Our starting design was a 113-residue nanobody, set against a mostly helical patch on a PadR N-terminal domain-containing transcription regulator.

The target: MAKQNYLGEFELMVLLTIARLGEEAYGVPLARELTAMRGRDVAVGSVYAALERLEDKGLISSTLGEATPERGGRAKRYFRITEQGLRSVHETREVLNKLWGSLPLPGETTL

The starting nanobody: QVQLVESGGGLVQPGRSLRLSCAASGYDLSDDILAWYRQAPGKQRELVASITSAGITYYADSVKGRFTISRDNGKNTVYLQMNSLKPEDTAVYYCNVVLSDYWGQGTQVTVSS

Modelled complex:
Amino acid sequence: MAKQNYLGEFELMVLLTIARLGEEAYGVPLARELTAMRGRDVAVGSVYAALERLEDKGLISSTLGEATPERGGRAKRYFRITEQGLRSVHETREVLNKLWGSLPLPGETTL
Amino acid sequence: QVQLVESGGGLVQPGRSLRLSCAASGYDLSDDILAWYRQAPGKQRELVASITSAGITYYADSVKGRFTISRDNGKNTVYLQMNSLKPEDTAVYYCNVVLSDYWGQGTQVTVSS
């Protein structure tokens, strides 16, 4: 049986952004949303590298949309989270919640 | 103020069905991931089912084929259809708005002879 692994920080952020954007999940809006969430610029190339890794893992899938004038007539490549991707999001969230709940807080150990 | 109200729980015999509803106010569910969790006495809360804004679903293995999650964005509501209920499905069921981290108060489901 394959070992359960949660996603890396950036991969998780990209997956969640895909789920958030829904029908608009393609490269430029993804980078823009990630920049807004992180408070610093995210290179589009880094987003595409993460998308390729996620697609190779079966956590997202892609389709070509219609060409639009805004992209010089090139079709947009839209991404969707798969059932396996959604499972991975929840598994990673559960591990992170357990870790956060176990963090030693200053007030918790006084006395 | 965001409020999530679950309904549809109750006491039922094994093999019967229930439909849970979770209606939101103060927050538009349309663009979020929605989920149902459950917690049986003495156990950790566990994910039951989840649905994205695009309709992609996930089910825990223990409920797959018996439970169906759905959403109605026009009513700002998420549902859990629970068929072929078993005693091990007995738990408090919570709806969850995943990305915004809102939780309902829970509704009790008891499956017993």

We number each chain sequentially, with no antibody scheme. The structures here were modelled, so every effect on binding is a prediction and none was measured.

The binder's CDR2 lay along a target helix, with Ile56 against Thr82, Tyr58 across Glu83, Leu86 and Arg87, Thr52 on Leu86, and Ser50 touching Leu86 and hydrogen bonding to His90. Its CDR1 placed Ile33 between the target's Ala19 and Leu86. From CDR3, Val98 rested on the target's His90 and Arg93, Leu99 reached Leu16 and Arg20, and Asn96 and Asp101 made polar contacts with Arg93. The framework added Leu47 against the target's His90 and a salt bridge from Lys64 to Glu83.

A script chose the changes, each time working on the best design so far, which we'll call the template.

## Variant 1: A54Q + I56T

With A54Q + I56T made, binding was predicted to be better. In the binder's CDR2, Ala54 had lacked a lasting contact, whereas Gln54 lay against the target's Gly22 and Arg80 and hydrogen bonded to the Gly22 backbone. Thr56 kept isoleucine's contact with the target's Thr82, added Glu83, and hydrogen bonded to the backbone of Ile81. Polar side chains plausibly suited this exposed backbone, though we can't divide the credit. Both changes entered the template.

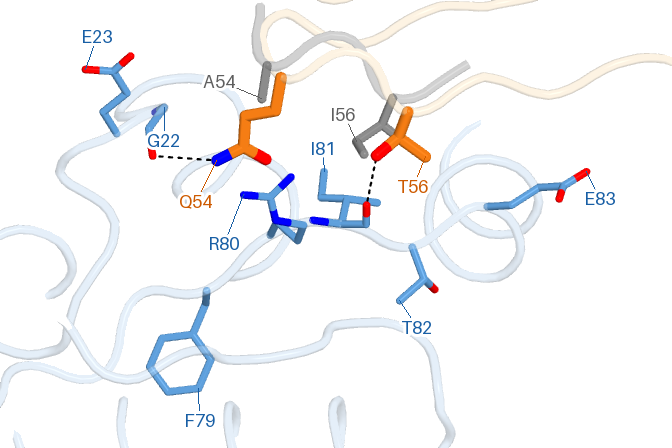
A54Q + I56T near the target's Gly22, Arg80, Ile81 and Thr82, with old side chains gray, new ones orange and target residues blue. In every panel, a dashed line is a polar contact in that particular model; the description keeps to bonds found in a majority of the models.

## Variant 2: T56Q

When T56Q was introduced, the modelled complex was much weaker. Threonine had fitted against the target's Ile81, Thr82 and Glu83, but with glutamine no reliable binding arrangement emerged. Glutamine can also hydrogen bond, so its extra length may have been the trouble. Thr56 stayed.

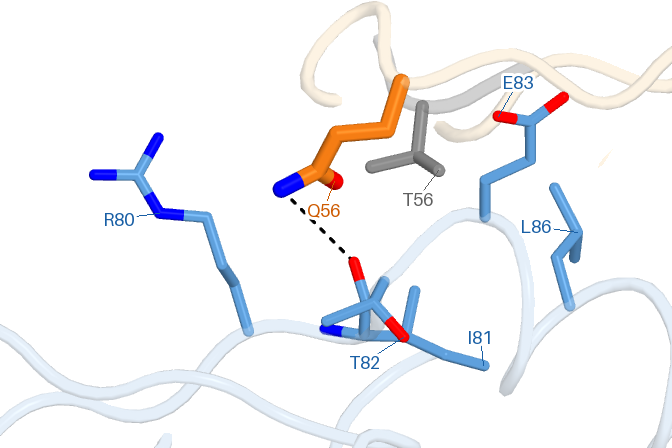
T56Q beside the target's Ile81, Thr82 and Glu83.

## Variant 3: D31Y + I33V

For D31Y + I33V, the predicted result was parity with the template. In CDR1, Tyr31 only grazed the target's Ala19 and Arg20, as aspartate had. Val33, a carbon shorter than isoleucine, loosened the contact with the target's Ala19 and Leu86 and brushed His90. Either both changes mattered little or they offset each other, and neither was kept.

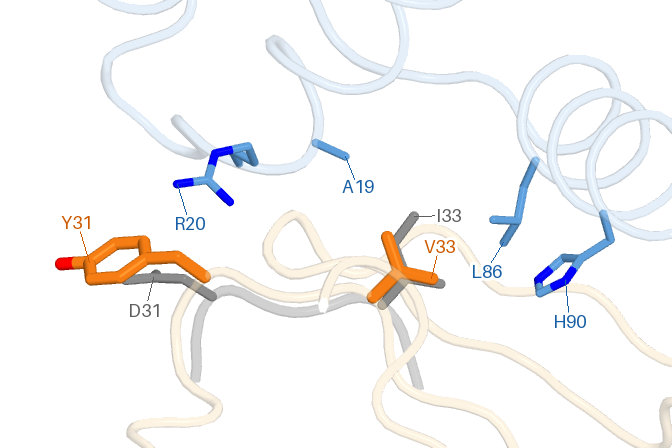
D31Y + I33V with the target's Ala19, Arg20, Leu86 and His90.

## Variant 4: V98G

When we introduced V98G, we saw looser predicted binding. In CDR3, valine had covered the target's His90 and Arg93, and glycine held on to neither. The binder's Leu99 also lost the target's Ala19 and Arg20, and its Thr56 lost Glu83. New polar contacts, including a salt bridge from the binder's Asp32 to the target's Arg20, apparently couldn't replace that packing. We kept Val98.

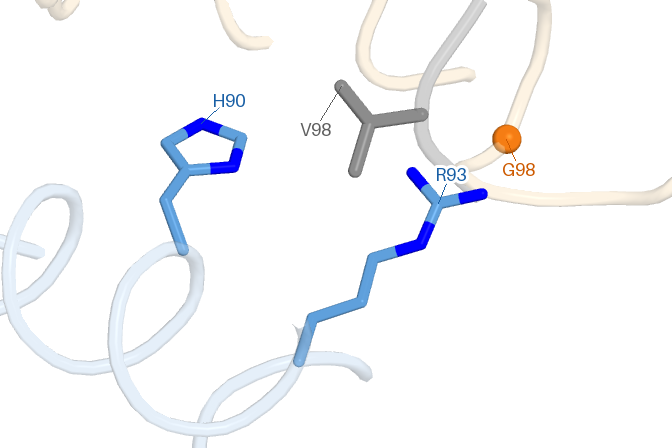
V98G facing the target's His90 and Arg93.

## Variant 5: T56F

Where T56F was made, predicted affinity fell sharply. Phenylalanine removed the hydroxyl that had bonded to the target's Ile81 backbone, and the binder found no convincing placement. The starting isoleucine had docked without a hydroxyl, so the bulk of the ring was the likelier obstacle. The template was unchanged.

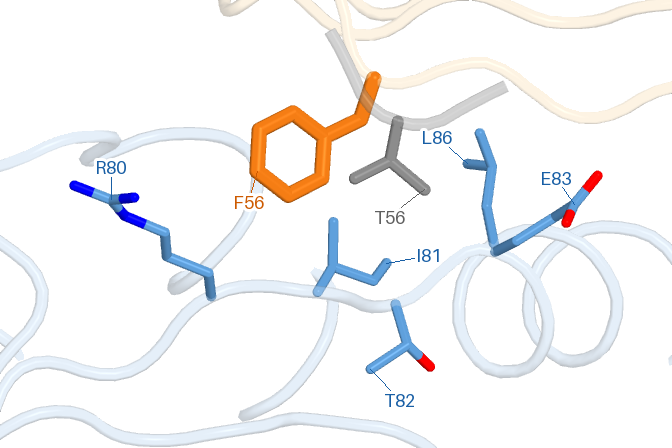
T56F alongside the target's Ile81, Thr82 and Glu83.

## Variant 6: A35Y

With A35Y made, binding was expected to be far poorer. The binder's Ala35, at the end of CDR1, had just brushed the target's His90, and with tyrosine the complex could not be modelled with confidence. A light contact evidently needn't mean room for a large ring. Alanine remained.

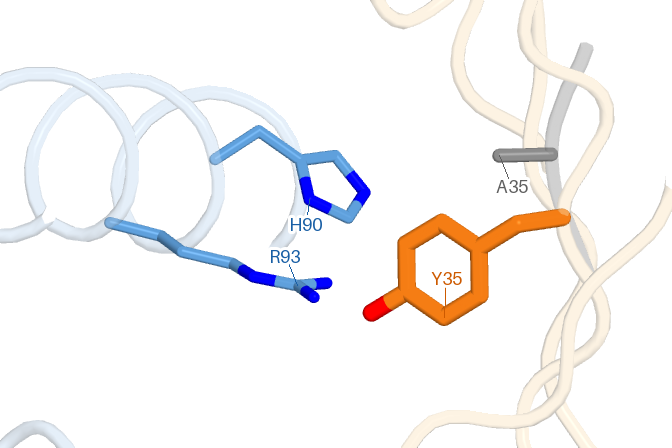
A35Y near the target's His90 and Arg93.

## Variant 7: Y58L

When Y58L was introduced, the computed complex was tighter. In the template, the binder's Tyr58 lay on the target's Leu86 and Arg87, having lost Glu83 in the first variant. Leucine kept those neighbours and recovered Glu83. Its compact, branched shape may have nestled better against the target's leucine and the carbon stems of the charged side chains. Leu58 joined the template.

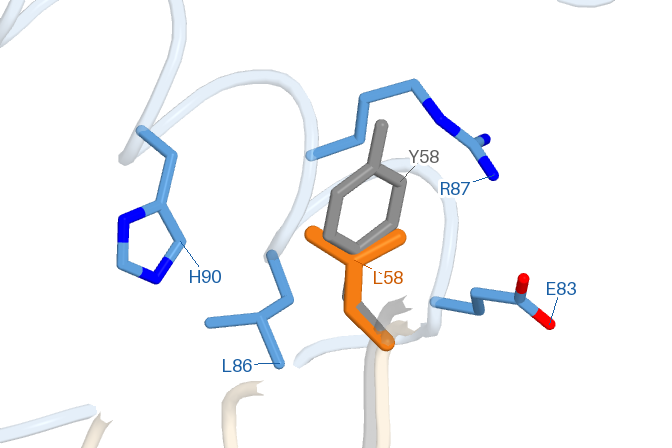
Y58L against the target's Glu83, Leu86 and Arg87.

## Variant 8: S50H + L58F

For S50H + L58F, the prediction was a large loss relative to the template, with no trustworthy docking. The binder's Ser50 had hydrogen bonded to the target's His90, and its Leu58 had spanned Glu83, Leu86 and Arg87. Since position 58 had already accommodated tyrosine, crowding by His50 is the stronger suspect, but this pair can't settle it. Both were dropped.

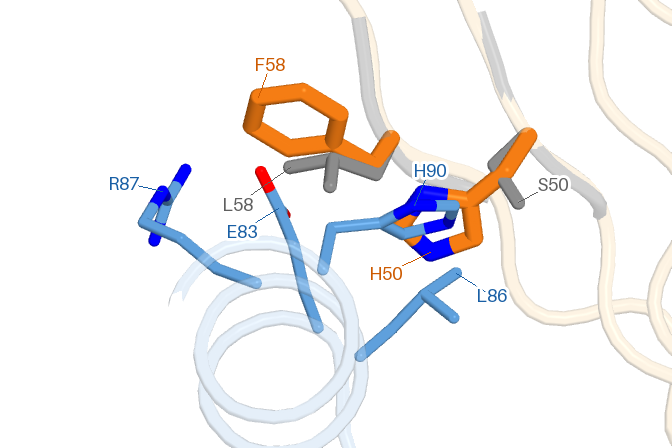
S50H + L58F laid onto the earlier design's pose, with the target's Glu83, Leu86, Arg87 and His90.

## Variant 9: T56G

When we introduced T56G, the model gave looser binding. Glycine gave up the hydrogen bond to the target's Ile81 and the contacts with Thr82 and Glu83, merely skimming Leu86. Nearby, the binder's Gln54 lost a bond it had been making to the target's Phe79 backbone. So position 56 seemed to need a side chain, but a compact one, and threonine stayed.

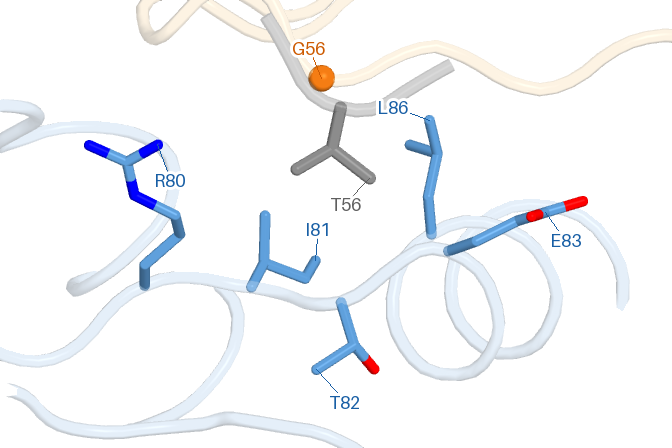
T56G with the target's Ile81, Thr82, Glu83 and Leu86.

## Variant 10: I33R + V98D

Where I33R + V98D was made, computed affinity dropped steeply, and no dependable complex emerged. The binder's Ile33 had sat on the target's Ala19 and Leu86, and its Val98 on His90 and Arg93. Burying charge is costly, which could explain the result even with the target's Arg93 available to an aspartate. We can't blame either change individually, and neither went forward.

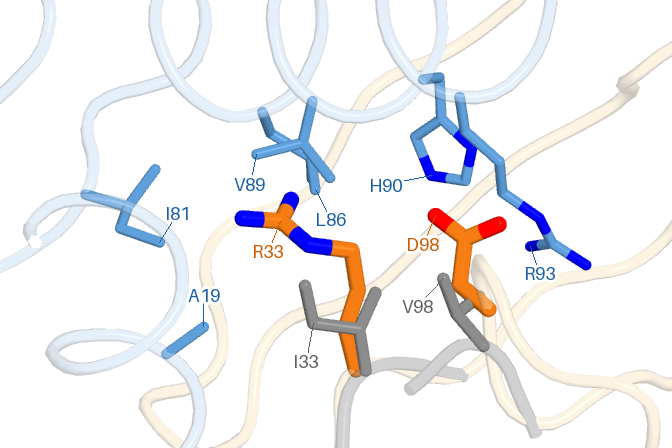
I33R + V98D laid onto the earlier design's pose, with the target's Ala19, Leu86, His90 and Arg93.

## Variant 11: I33A

With I33A made, binding was likely to be poorer. Isoleucine had bridged the target's Ala19 and Leu86, on separate helices, while alanine kept no stable contact. The binder's Tyr37 gained contact with the target's His90, but that apparently didn't compensate for uncovering a hydrophobic patch. Ile33 was retained.

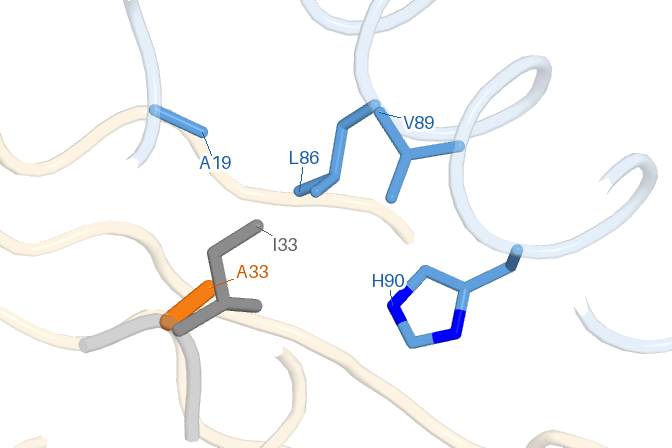
I33A opposite the target's Ala19 and Leu86.

## Variant 12: I33L + S53A

When I33L + S53A was introduced, the predicted complex was weaker. The binder's Leu33 held the target's Leu86 but let go of Ala19, as did its Leu99. In CDR2, Ala53 stayed at the fringe of the target's Ala19, much like serine. Leucine branches farther out than isoleucine and may have fitted less well, though the lost serine hydroxyl could also have mattered. We kept neither change.

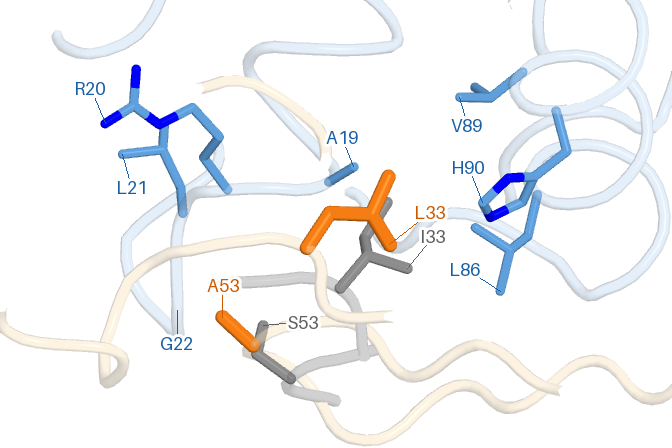
I33L + S53A around the target's Ala19, Arg20 and Leu86.

## Variant 13: S50L

For S50L, the computed result was a heavy loss against the template. Leucine still touched the target's Leu86 and His90 but couldn't make serine's hydrogen bond to His90. Despite some new contacts elsewhere, the binder's Ile33 came off Leu86, its Val98 off His90 and its Leu99 off Ala19. The larger side chain probably wedged the surfaces apart, so Ser50 stayed.

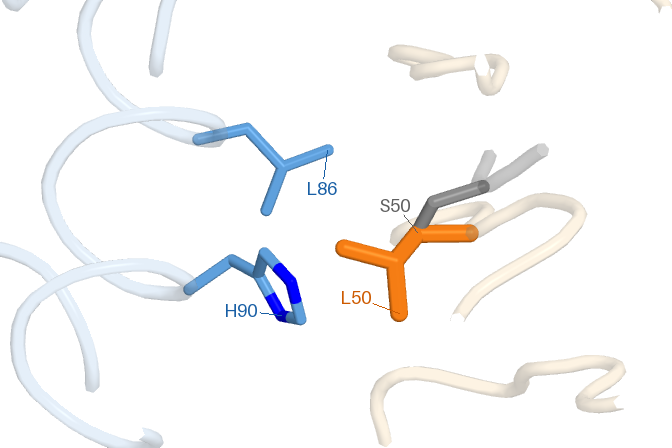
S50L between the target's Leu86 and His90.

## Variant 14: G55L

When we introduced G55L, predicted binding held steady. Neither glycine nor leucine at this CDR2 position made a persistent contact with the target, so the added hydrophobic surface presumably had nothing to cover. The template kept glycine.

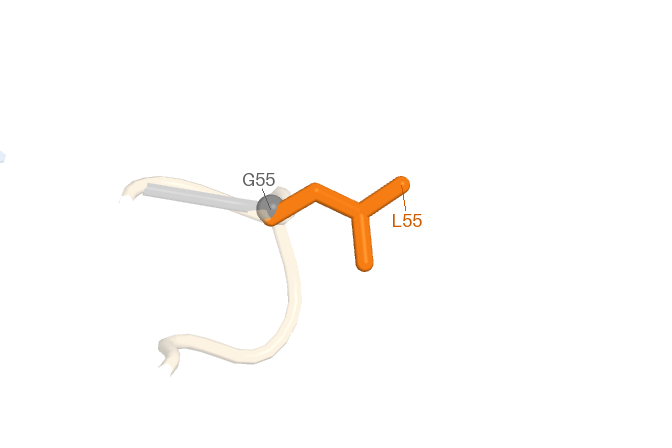
G55L, with no target residue near enough to be drawn.

## Variant 15: D31R

Where D31R was made, the binder's predicted affinity climbed. Aspartate had grazed the target's Ala19 and Arg20, and arginine did the same while also brushing Leu21. Elsewhere, a close approach of like charges, between the binder's Lys64 and the target's Arg87, disappeared. The contacts don't really explain the gain, especially with a positive charge now near the target's Arg20. Arg31 entered the template.

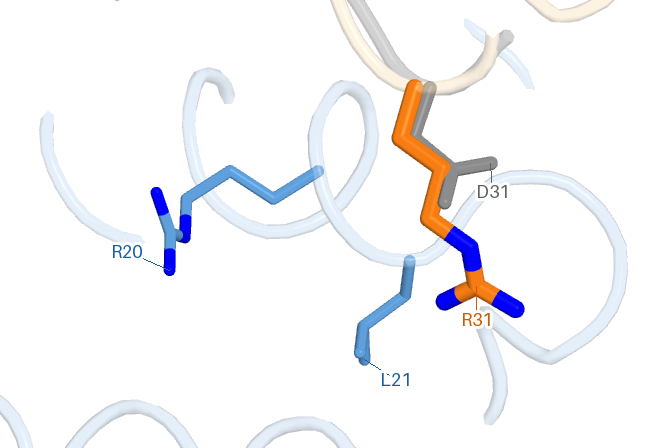
D31R near the target's Arg20 and Leu21.

## Variant 16: N96D

With N96D made, binding was expected to be comparable. In CDR3, asparagine's hydrogen bond to the target's Arg93 became a salt bridge, while the binder's Lys64 again neared the target's Arg87. That arginine at position 93 already had the binder's Asp101 as a partner, so another negative charge may have added little. Asn96 remained.

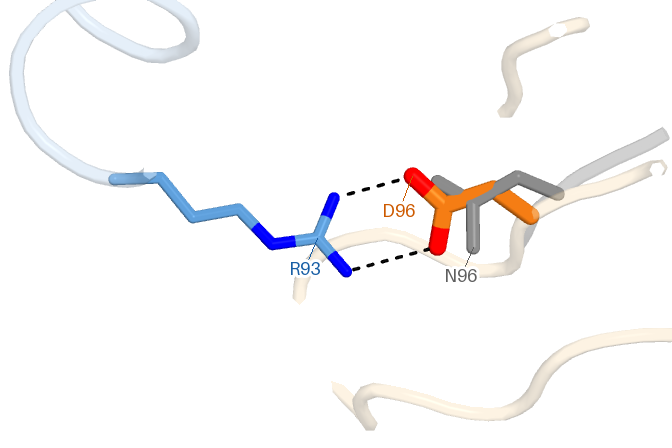
N96D facing the target's Arg93.

## Variant 17: S100A

When S100A was introduced, the modelled complex was essentially no different. This CDR3 position had no regular contact with the target as either serine or alanine, suggesting the hydroxyl contributed little. The change wasn't adopted.

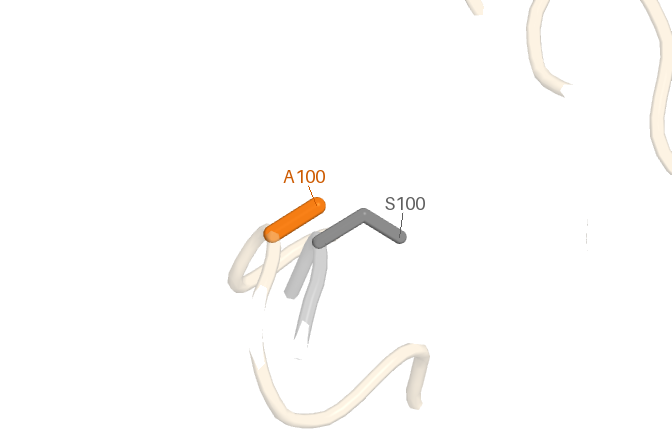
S100A, with no target residue within drawing range.

## Variant 18: G55L

For G55L, now on the template carrying Arg31, the prediction was again parity. The binder's Gly55 had lightly touched the target's Arg80, and leucine found no lasting partner. Glycine stayed.

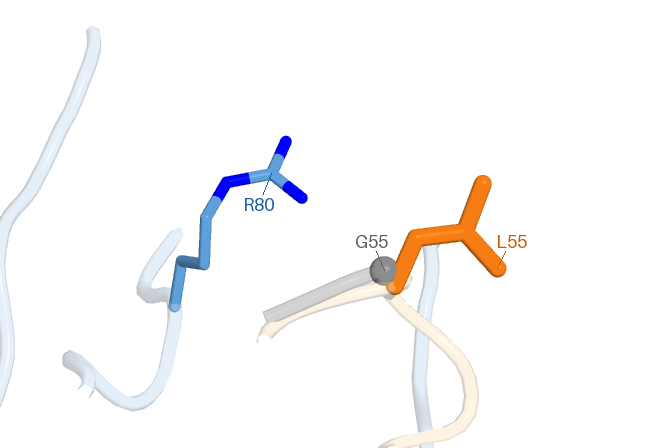
G55L in the vicinity of the target's Arg80.

## The resulting design

The best design overall was variant 15, carrying D31R + A54Q + I56T + Y58L. It was predicted to bind far better than the start, with a confidently modelled interface.

Its sequence: QVQLVESGGGLVQPGRSLRLSCAASGYDLSRDILAWYRQAPGKQRELVASITSQGTTLYADSVKGRFTISRDNGKNTVYLQMNSLKPEDTAVYYCNVVLSDYWGQGTQVTVSS

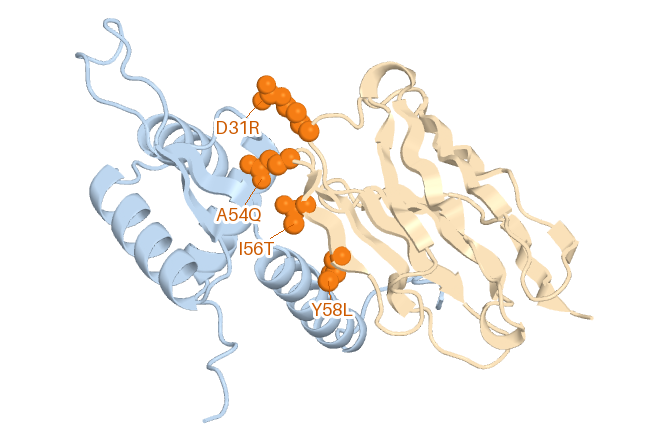
The whole final complex, with the target pale blue, the binder pale orange and the side chains that differ from the start as orange spheres.

So what did this target want? The predictions favored close hydrophobic cover of its helices, from the binder's Ile33 across Ala19 and Leu86, Leu58 along Glu83, Leu86 and Arg87, and Val98 over His90 and Arg93. The binder's Leu47 and Leu99 extended that cover, though neither was varied.

They also favored polar side chains of the right size. The binder's small Ser50 bonded to the target's His90, and its compact Thr56 to the Ile81 backbone. Gln54, never tested alone, reached the target's backbone at Gly22, Phe79 and Ile81. The binder's Lys64 and Asp101 supplied salt bridges to Glu83 and Arg93, and Arg31 was preferred to aspartate for reasons that stayed unclear.

Changes at binder positions 55 and 100, or an extra charge at 96, brought no predicted benefit. What the models advised against was bulk at 35, 50 and 56, stripping the side chain back at 33, 56 or 98, and charging 33 and 98 together.